Nanobody substitutions at a helical site on FtsE

A glutamine sits on a helix of the target, offering hydrogen bonds beside a nonpolar patch of leucine, methionine and alanine. The target is the cell division ATP-binding protein FtsE from Poribacteria bacterium, and the binder is a nanobody. Every structure and outcome here is computed, with nothing measured at the bench.

Target sequence: MIQVHQVSFSYGELSVLEKVSFRVERGEFAFLVGPSGAGKTTLLRLLFRDLVPTAGDMSILGQQLSELTRLSLPYFRQKIGIVFQDFKFVPHKTVQQNLALPQKLIGAKPAALRENVNKLLHQMGLAHHKDARPADISGNERQRLAIARAVINRPLLLLADAPTGDLDARLSLEMMALLDALNFQGMTILVATSDKQLAQKCNKRIIELRDGSIR

Starting nanobody: ELQLVESGGGLVQAGGSLTVSCAASGRTISPPAMGWSRQAPGKERELVAGINLFGGADYADSVKGRFTISRDNAKNTLYLQMNSLKPEDTAMYYCAAVLRFPWLPMDRENYDYWGQGTQVTVSG

Modelled complex:
Amino acid sequence: MIQVHQVSFSYGELSVLEKVSFRVERGEFAFLVGPSGAGKTTLLRLLFRDLVPTAGDMSILGQQLSELTRLSLPYFRQKIGIVFQDFKFVPHKTVQQNLALPQKLIGAKPAALRENVNKLLHQMGLAHHKDARPADISGNERQRLAIARAVINRPLLLLADAPTGDLDARLSLEMMALLDALNFQGMTILVATSDKQLAQKCNKRIIELRDGSIR
Amino acid sequence: ELQLVESGGGLVQAGGSLTVSCAASGRTISPPAMGWSRQAPGKERELVAGINLFGGADYADSVKGRFTISRDNAKNTLYLQMNSLKPEDTAMYYCAAVLRFPWLPMDRENYDYWGQGTQVTVSG
């Protein structure tokens, strides 16, 4: 469960979020909807503890984020998958090497790592591209790779920032079907998007963010 | 809740072709994997074809090259095109689906939802 209580955030003098309060239930699939510049990416970075709020409190799965220390933060982050708007692939590593990185970071044994990577490549329809570079596969395939990387360690929470940005309407629904399947397995999912129509078509809860405030 | 309804079964002569279809309803979002199984009288149910969300398909050896599975995610419909039919293909054909995170298409143990079936009879 995500709980956000009266959270504000500023980049210096630039106020981005102002007294934001909301919650997401465990196992829920919800959309954070708003126009560009509404503060969606900033809010996801706060939930990932990439940023610290100027005021207010947040908790995820009963963990108060303000209580996280330098030593506890990596273990907290292991429970969270994140899809960045710009994906942040390692451009000189192959598809399978990019997918393996989260497994290597947690010290997965080589045999288990190979099995997990291969299984997920097949599940995502990426097996025939395993030796390609991210720049050499389609936009749809890069999106699937980003989601695969975010979920290979089986996080409890997935935060996705505009995961359908370049996709047409049909391909966007395919990505939502992938996320819905992860949610059905019990993963909590929060998708930030400016596409309100896509969110409405998915028949999921909508949390509307405008000018740094929840509506 | 997800409901699966098959149609298109019937009687066909050996060497002929038939397409069966399965309409999935009760969900706005397509199942991540779907498949076809069949059960002949006195035999165990056998998964003959599966297809994932991204179009990756796989087949049992007994039907490979003769059957083609496809899906239309927009219409939430699954198809099985059966060509070069043999009397051994006579069975009740069941649509199946899984709602969990994407499957290998032919992993029978993960299919949780089943239709009532449509009969295919190959004479001759």

Numbering is sequential along each chain, with no antibody scheme. Residues named here from 116 upward are the target's, and the rest are the binder's. Each candidate is made from and compared with the parent, the best design so far.

1. Q: What does L99→W do in CDR3? A: It is expected to hurt. L99 rests against target F184, and with tryptophan the complex cannot be modelled reliably. The larger ring may not fit there.

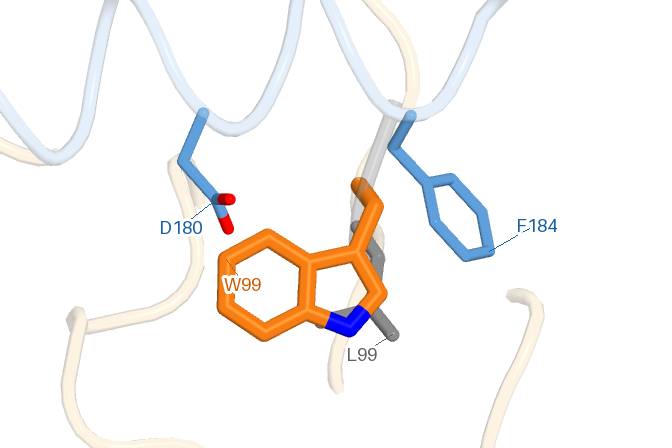
L99→W near target D180 and F184, with the old side chain gray, the new one orange and target residues blue. In every panel, a dashed line is a polar contact in that particular model; the discussion ignores those that don't recur across predictions.

2. Q: How does F54→D/F101→Y fare? A: It comes out far behind in the prediction. F54 in CDR2 lies against target M124, R144 and M175, while F101 in CDR3 nestles among L120, Q123, M124, L178 and L182. The candidate has no dependable placement. Both substitutions bring polar groups to largely nonpolar surfaces, so either could be responsible.

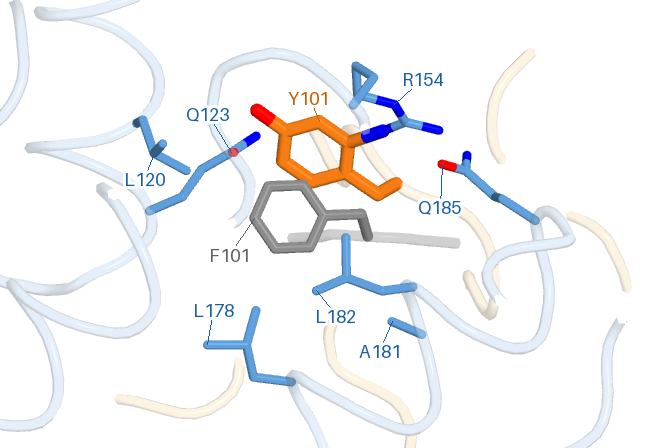
F101→Y with target L120, Q123, L178 and L182.

3. Q: And F54→W/R100→L? A: The pair is predicted to be deleterious. It enlarges the ring beside target M124 and removes a CDR3 arginine that touches F184 and Q185. Without a trustworthy model of the new contacts, the cause stays open.

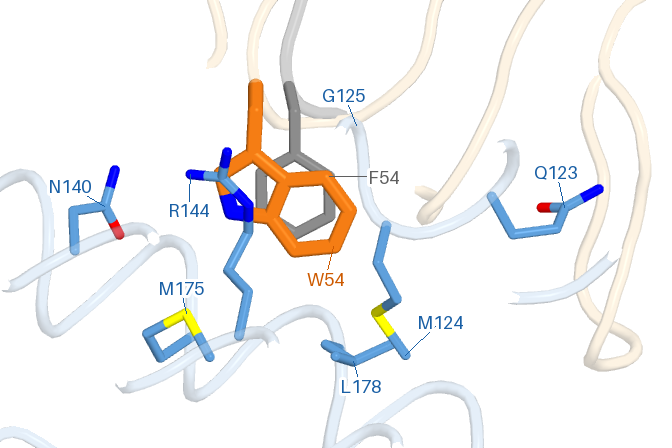
F54→W with target M124, R144 and M175.

4. Q: What follows from L53→D in CDR2? A: It is predicted to destabilize the complex greatly. L53 covers target A177 and L178, and the candidate finds no convincing pose. A carboxylate there would probably shed water without gaining a polar partner.

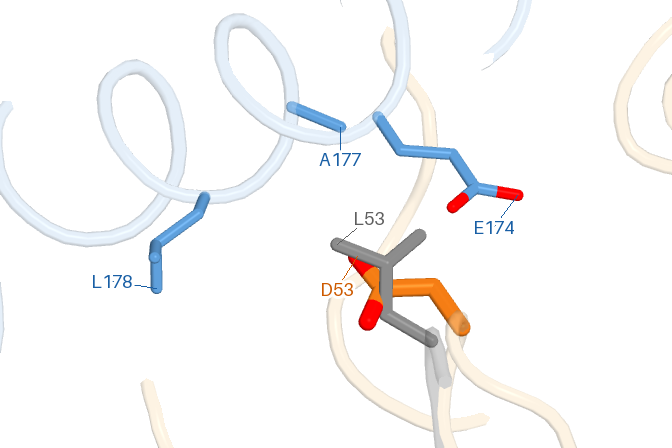
L53→D with target E174, A177 and L178.

5. Q: Does P102→V change anything in CDR3? A: It is predicted to be neutral, so the parent stays. Valine gives up proline's packing against target Q123 but keeps the backbone hydrogen bond to it, suggesting that the ring is dispensable.

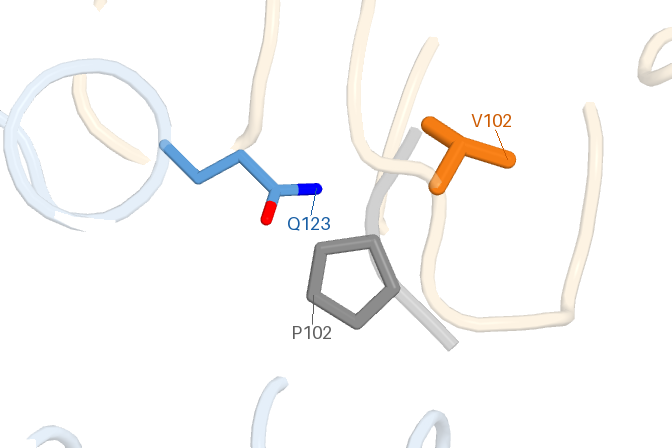
P102→V beside target Q123.

6. Q: What about I29→D in CDR1? A: It is expected to hurt badly. I29 sits against target A177, D180 and C202, and the candidate cannot be placed with confidence. Aspartate likely forfeits nonpolar contact while repelling D180.

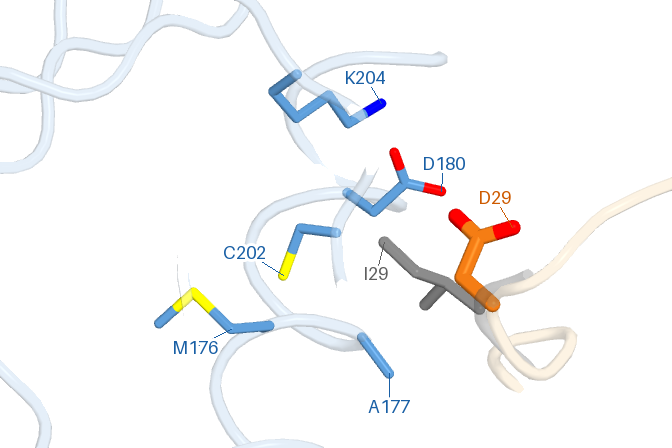
I29→D with target A177, D180 and C202.

7. Q: Where does T28→D/P102→S land? A: It comes out level in the prediction and is not kept. In CDR1, D28 leans on target K201, which threonine only grazes, while S102 loses the hydrogen bond to Q123. The effects may cancel, or both may be small.

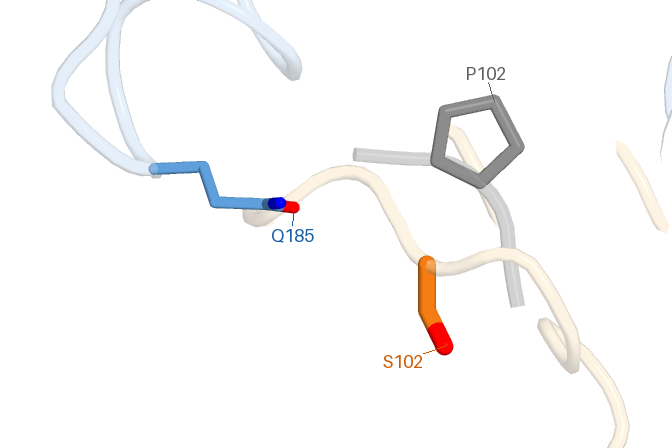
P102→S near target Q185.

8. Q: What happens with L53→Y/F101→R? A: The prediction is strongly deleterious, with no reliable pose. Tyrosine adds bulk where leucine meets target A177 and L178, and arginine brings charge to F101's mostly nonpolar pocket. Burying that charge is a plausible cost, though neither substitution is tested alone.

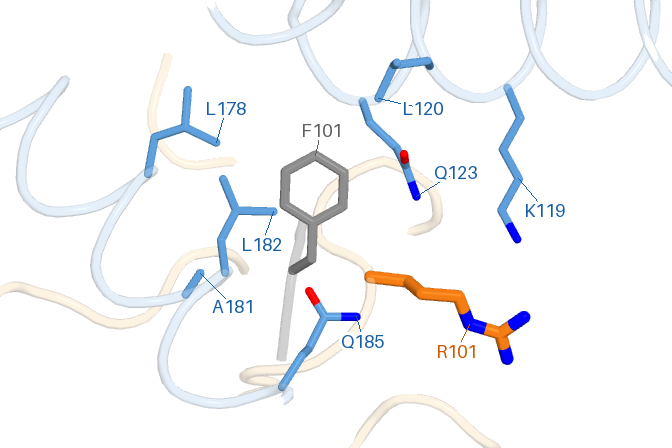
F101→R with target L120, L178, A181 and L182.

9. Q: How does I29→F/P102→I compare? A: It comes out far ahead in the prediction and becomes the parent. F29 keeps isoleucine's contacts with target A177, D180 and C202 and adds M176. I102 retains the backbone hydrogen bond to Q123, and binder N52 gains one to the backbone of H122. A ring filling more nonpolar surface is an appealing explanation, but the credit belongs to the pair.

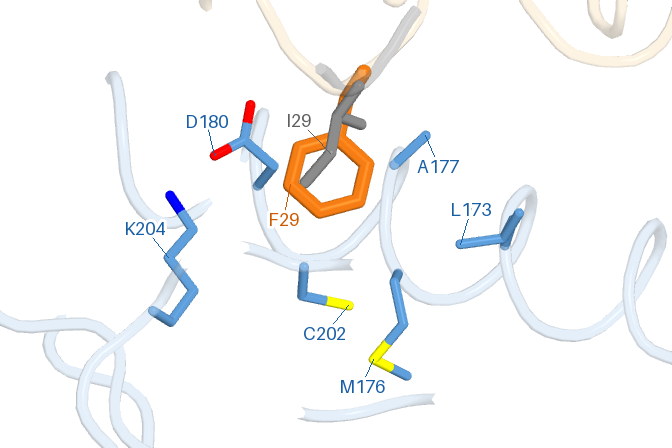
I29→F with target M176, A177, D180 and C202.

10. Q: What does R100→F bring? A: It is predicted to destabilize the complex. In this parent, arginine touches target Q185, whereas phenylalanine touches both F184 and Q185. The contacts do not explain the setback, though this position may suit a polar side chain.

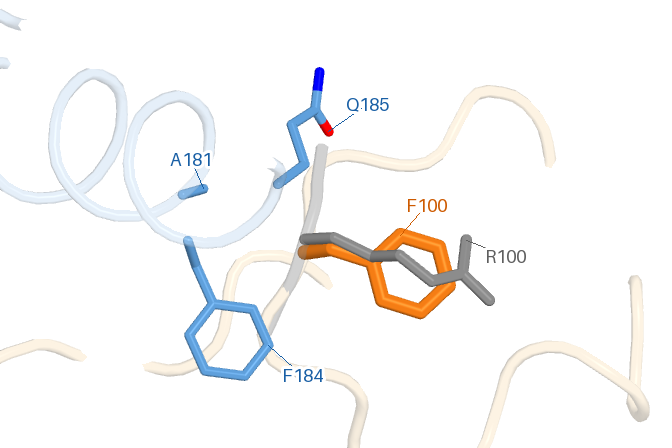
R100→F with target A181, F184 and Q185.

11. Q: Does L99→I matter? A: It is expected to make no real difference, and leucine stays. Both isomers lie against target F184, so either branching pattern seems to serve.

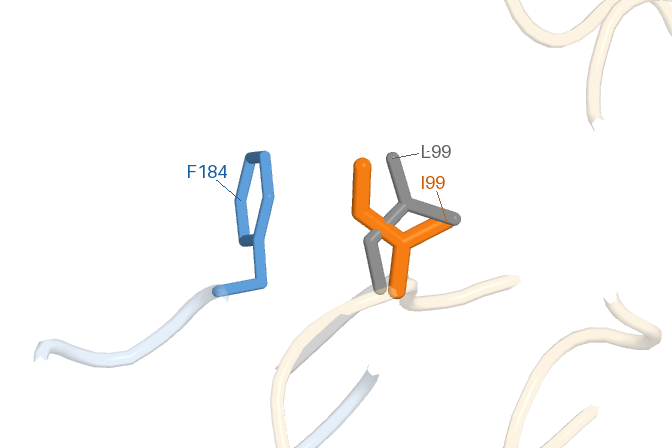
L99→I beside target F184.

12. Q: What comes of P105→N in CDR3? A: It is predicted to be beneficial and is carried forward. Proline's packing against target H122 gives way to a hydrogen bond from asparagine to Q123, while I102 loses its backbone bond to that glutamine. Amides both donate and accept hydrogen bonds, which may make asparagine a better partner here.

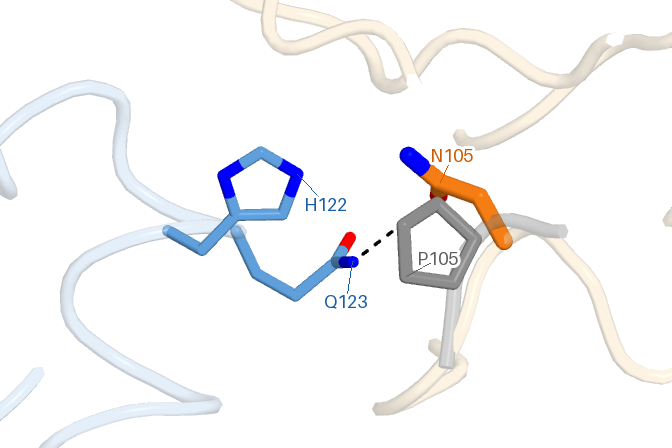
P105→N with target H122 and Q123.

13. Q: And W103→N, in the same loop? A: This candidate comes out behind in the prediction. Tryptophan spreads across target N116, K119, L120, I152 and R154, with its backbone bonded to Q123, whereas asparagine merely brushes K119 and Q123. The hydrogen bonds from F101 to A181 and from N105 to Q123 also vanish, as does L104's contact with K119, although R100 now reaches F184. The broad indole may help seat the whole loop.

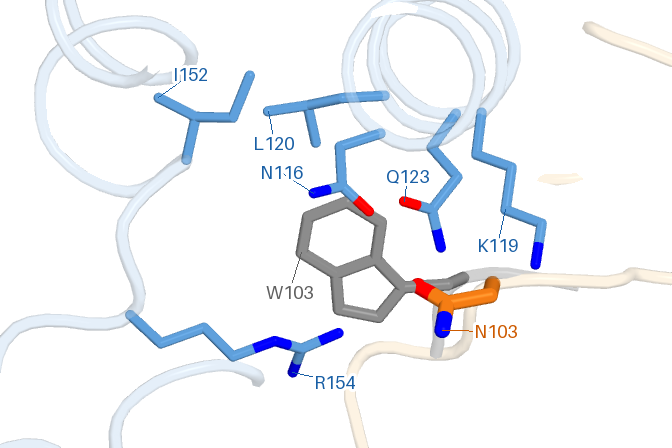
W103→N with target N116, K119, L120, I152 and R154.

14. Q: How does CDR2 take L53→I/G56→Y? A: The pair is expected to hurt a great deal. I53 loses leucine's close fit against target A177 and L178, and Y56 presses on H122, which glycine hardly reaches. Binder D58 loses its hydrogen bond to H122, and N52 switches its bond from the backbone of H122 to that of Q123. Poorer packing, a displaced loop or both could be responsible.

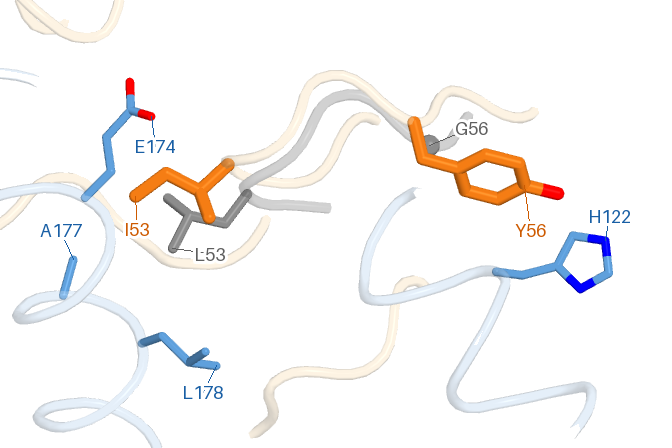
L53→I/G56→Y with target H122, E174, A177 and L178.

15. Q: What is the effect of N52→S in CDR2? A: It is predicted to stabilize the complex, and this candidate becomes the parent. Serine hydrogen-bonds to the target backbone at Q123, where asparagine bonds at H122, and both rest against Q123. I102 also regains its backbone bond to Q123. The shorter side chain may let the two loops settle around the glutamine.

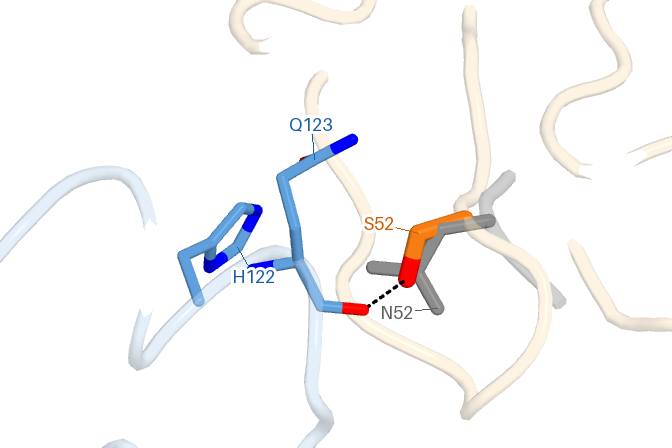
N52→S with target H122 and Q123.

16. Q: Where does G56→D/I102→L stand? A: It falls far behind in the prediction. D56 hydrogen-bonds to target H122 and lies against H122 and G125, but binder D58 loses its hold on H122 and W103 loses contact with N116. L102 keeps the backbone bond to Q123. The two aspartates may compete for the histidine, although a cost from leucine cannot be excluded.

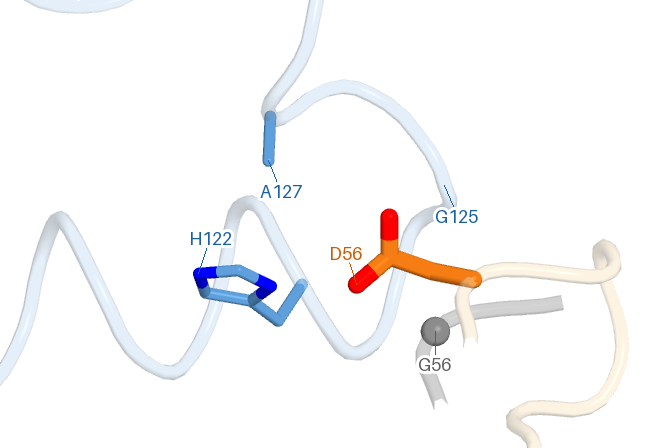
G56→D with target H122, G125 and A127.

The best design is candidate 15, which carries I29→F/N52→S/P102→I/P105→N. It comes out far ahead of the start in the prediction, with a confidently modelled interface.

Final nanobody: ELQLVESGGGLVQAGGSLTVSCAASGRTFSPPAMGWSRQAPGKERELVAGISLFGGADYADSVKGRFTISRDNAKNTLYLQMNSLKPEDTAMYYCAAVLRFIWLNMDRENYDYWGQGTQVTVSG

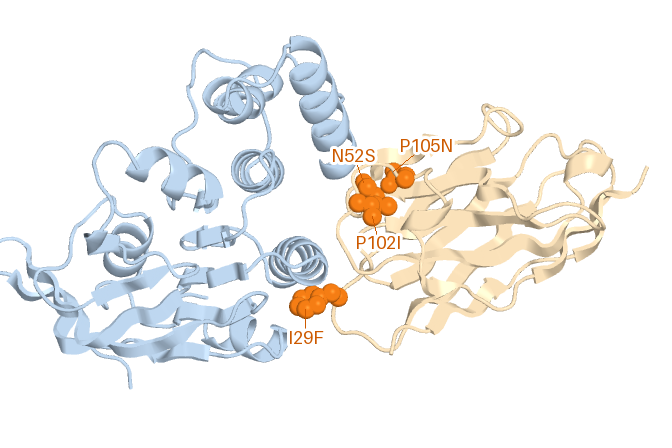
The whole final complex, with the target pale blue, the binder pale orange and side chains that differ from the start as orange spheres.

So what does this target want? The predictions favor nonpolar side chains across its helices: F29 by target M176 and C202, L53 on A177 and L178, F54 by M124 and M175, F101 among L120, L178 and L182, and W103 spanning K119 and I152. A medium aliphatic residue at binder position 99 suits F184, while position 102 tolerates some variety.

Around target Q123, they favor small hydrogen-bonding residues, S52 and N105. The best model also pairs binder D58 with H122 and holds a salt bridge between binder R27 and D180.

They disfavor aspartate at binder positions 29 and 53, large rings at 99 and 100, and a small polar replacement for W103. Changes to F54, G56 and F101 also look risky, though that evidence comes only from paired substitutions.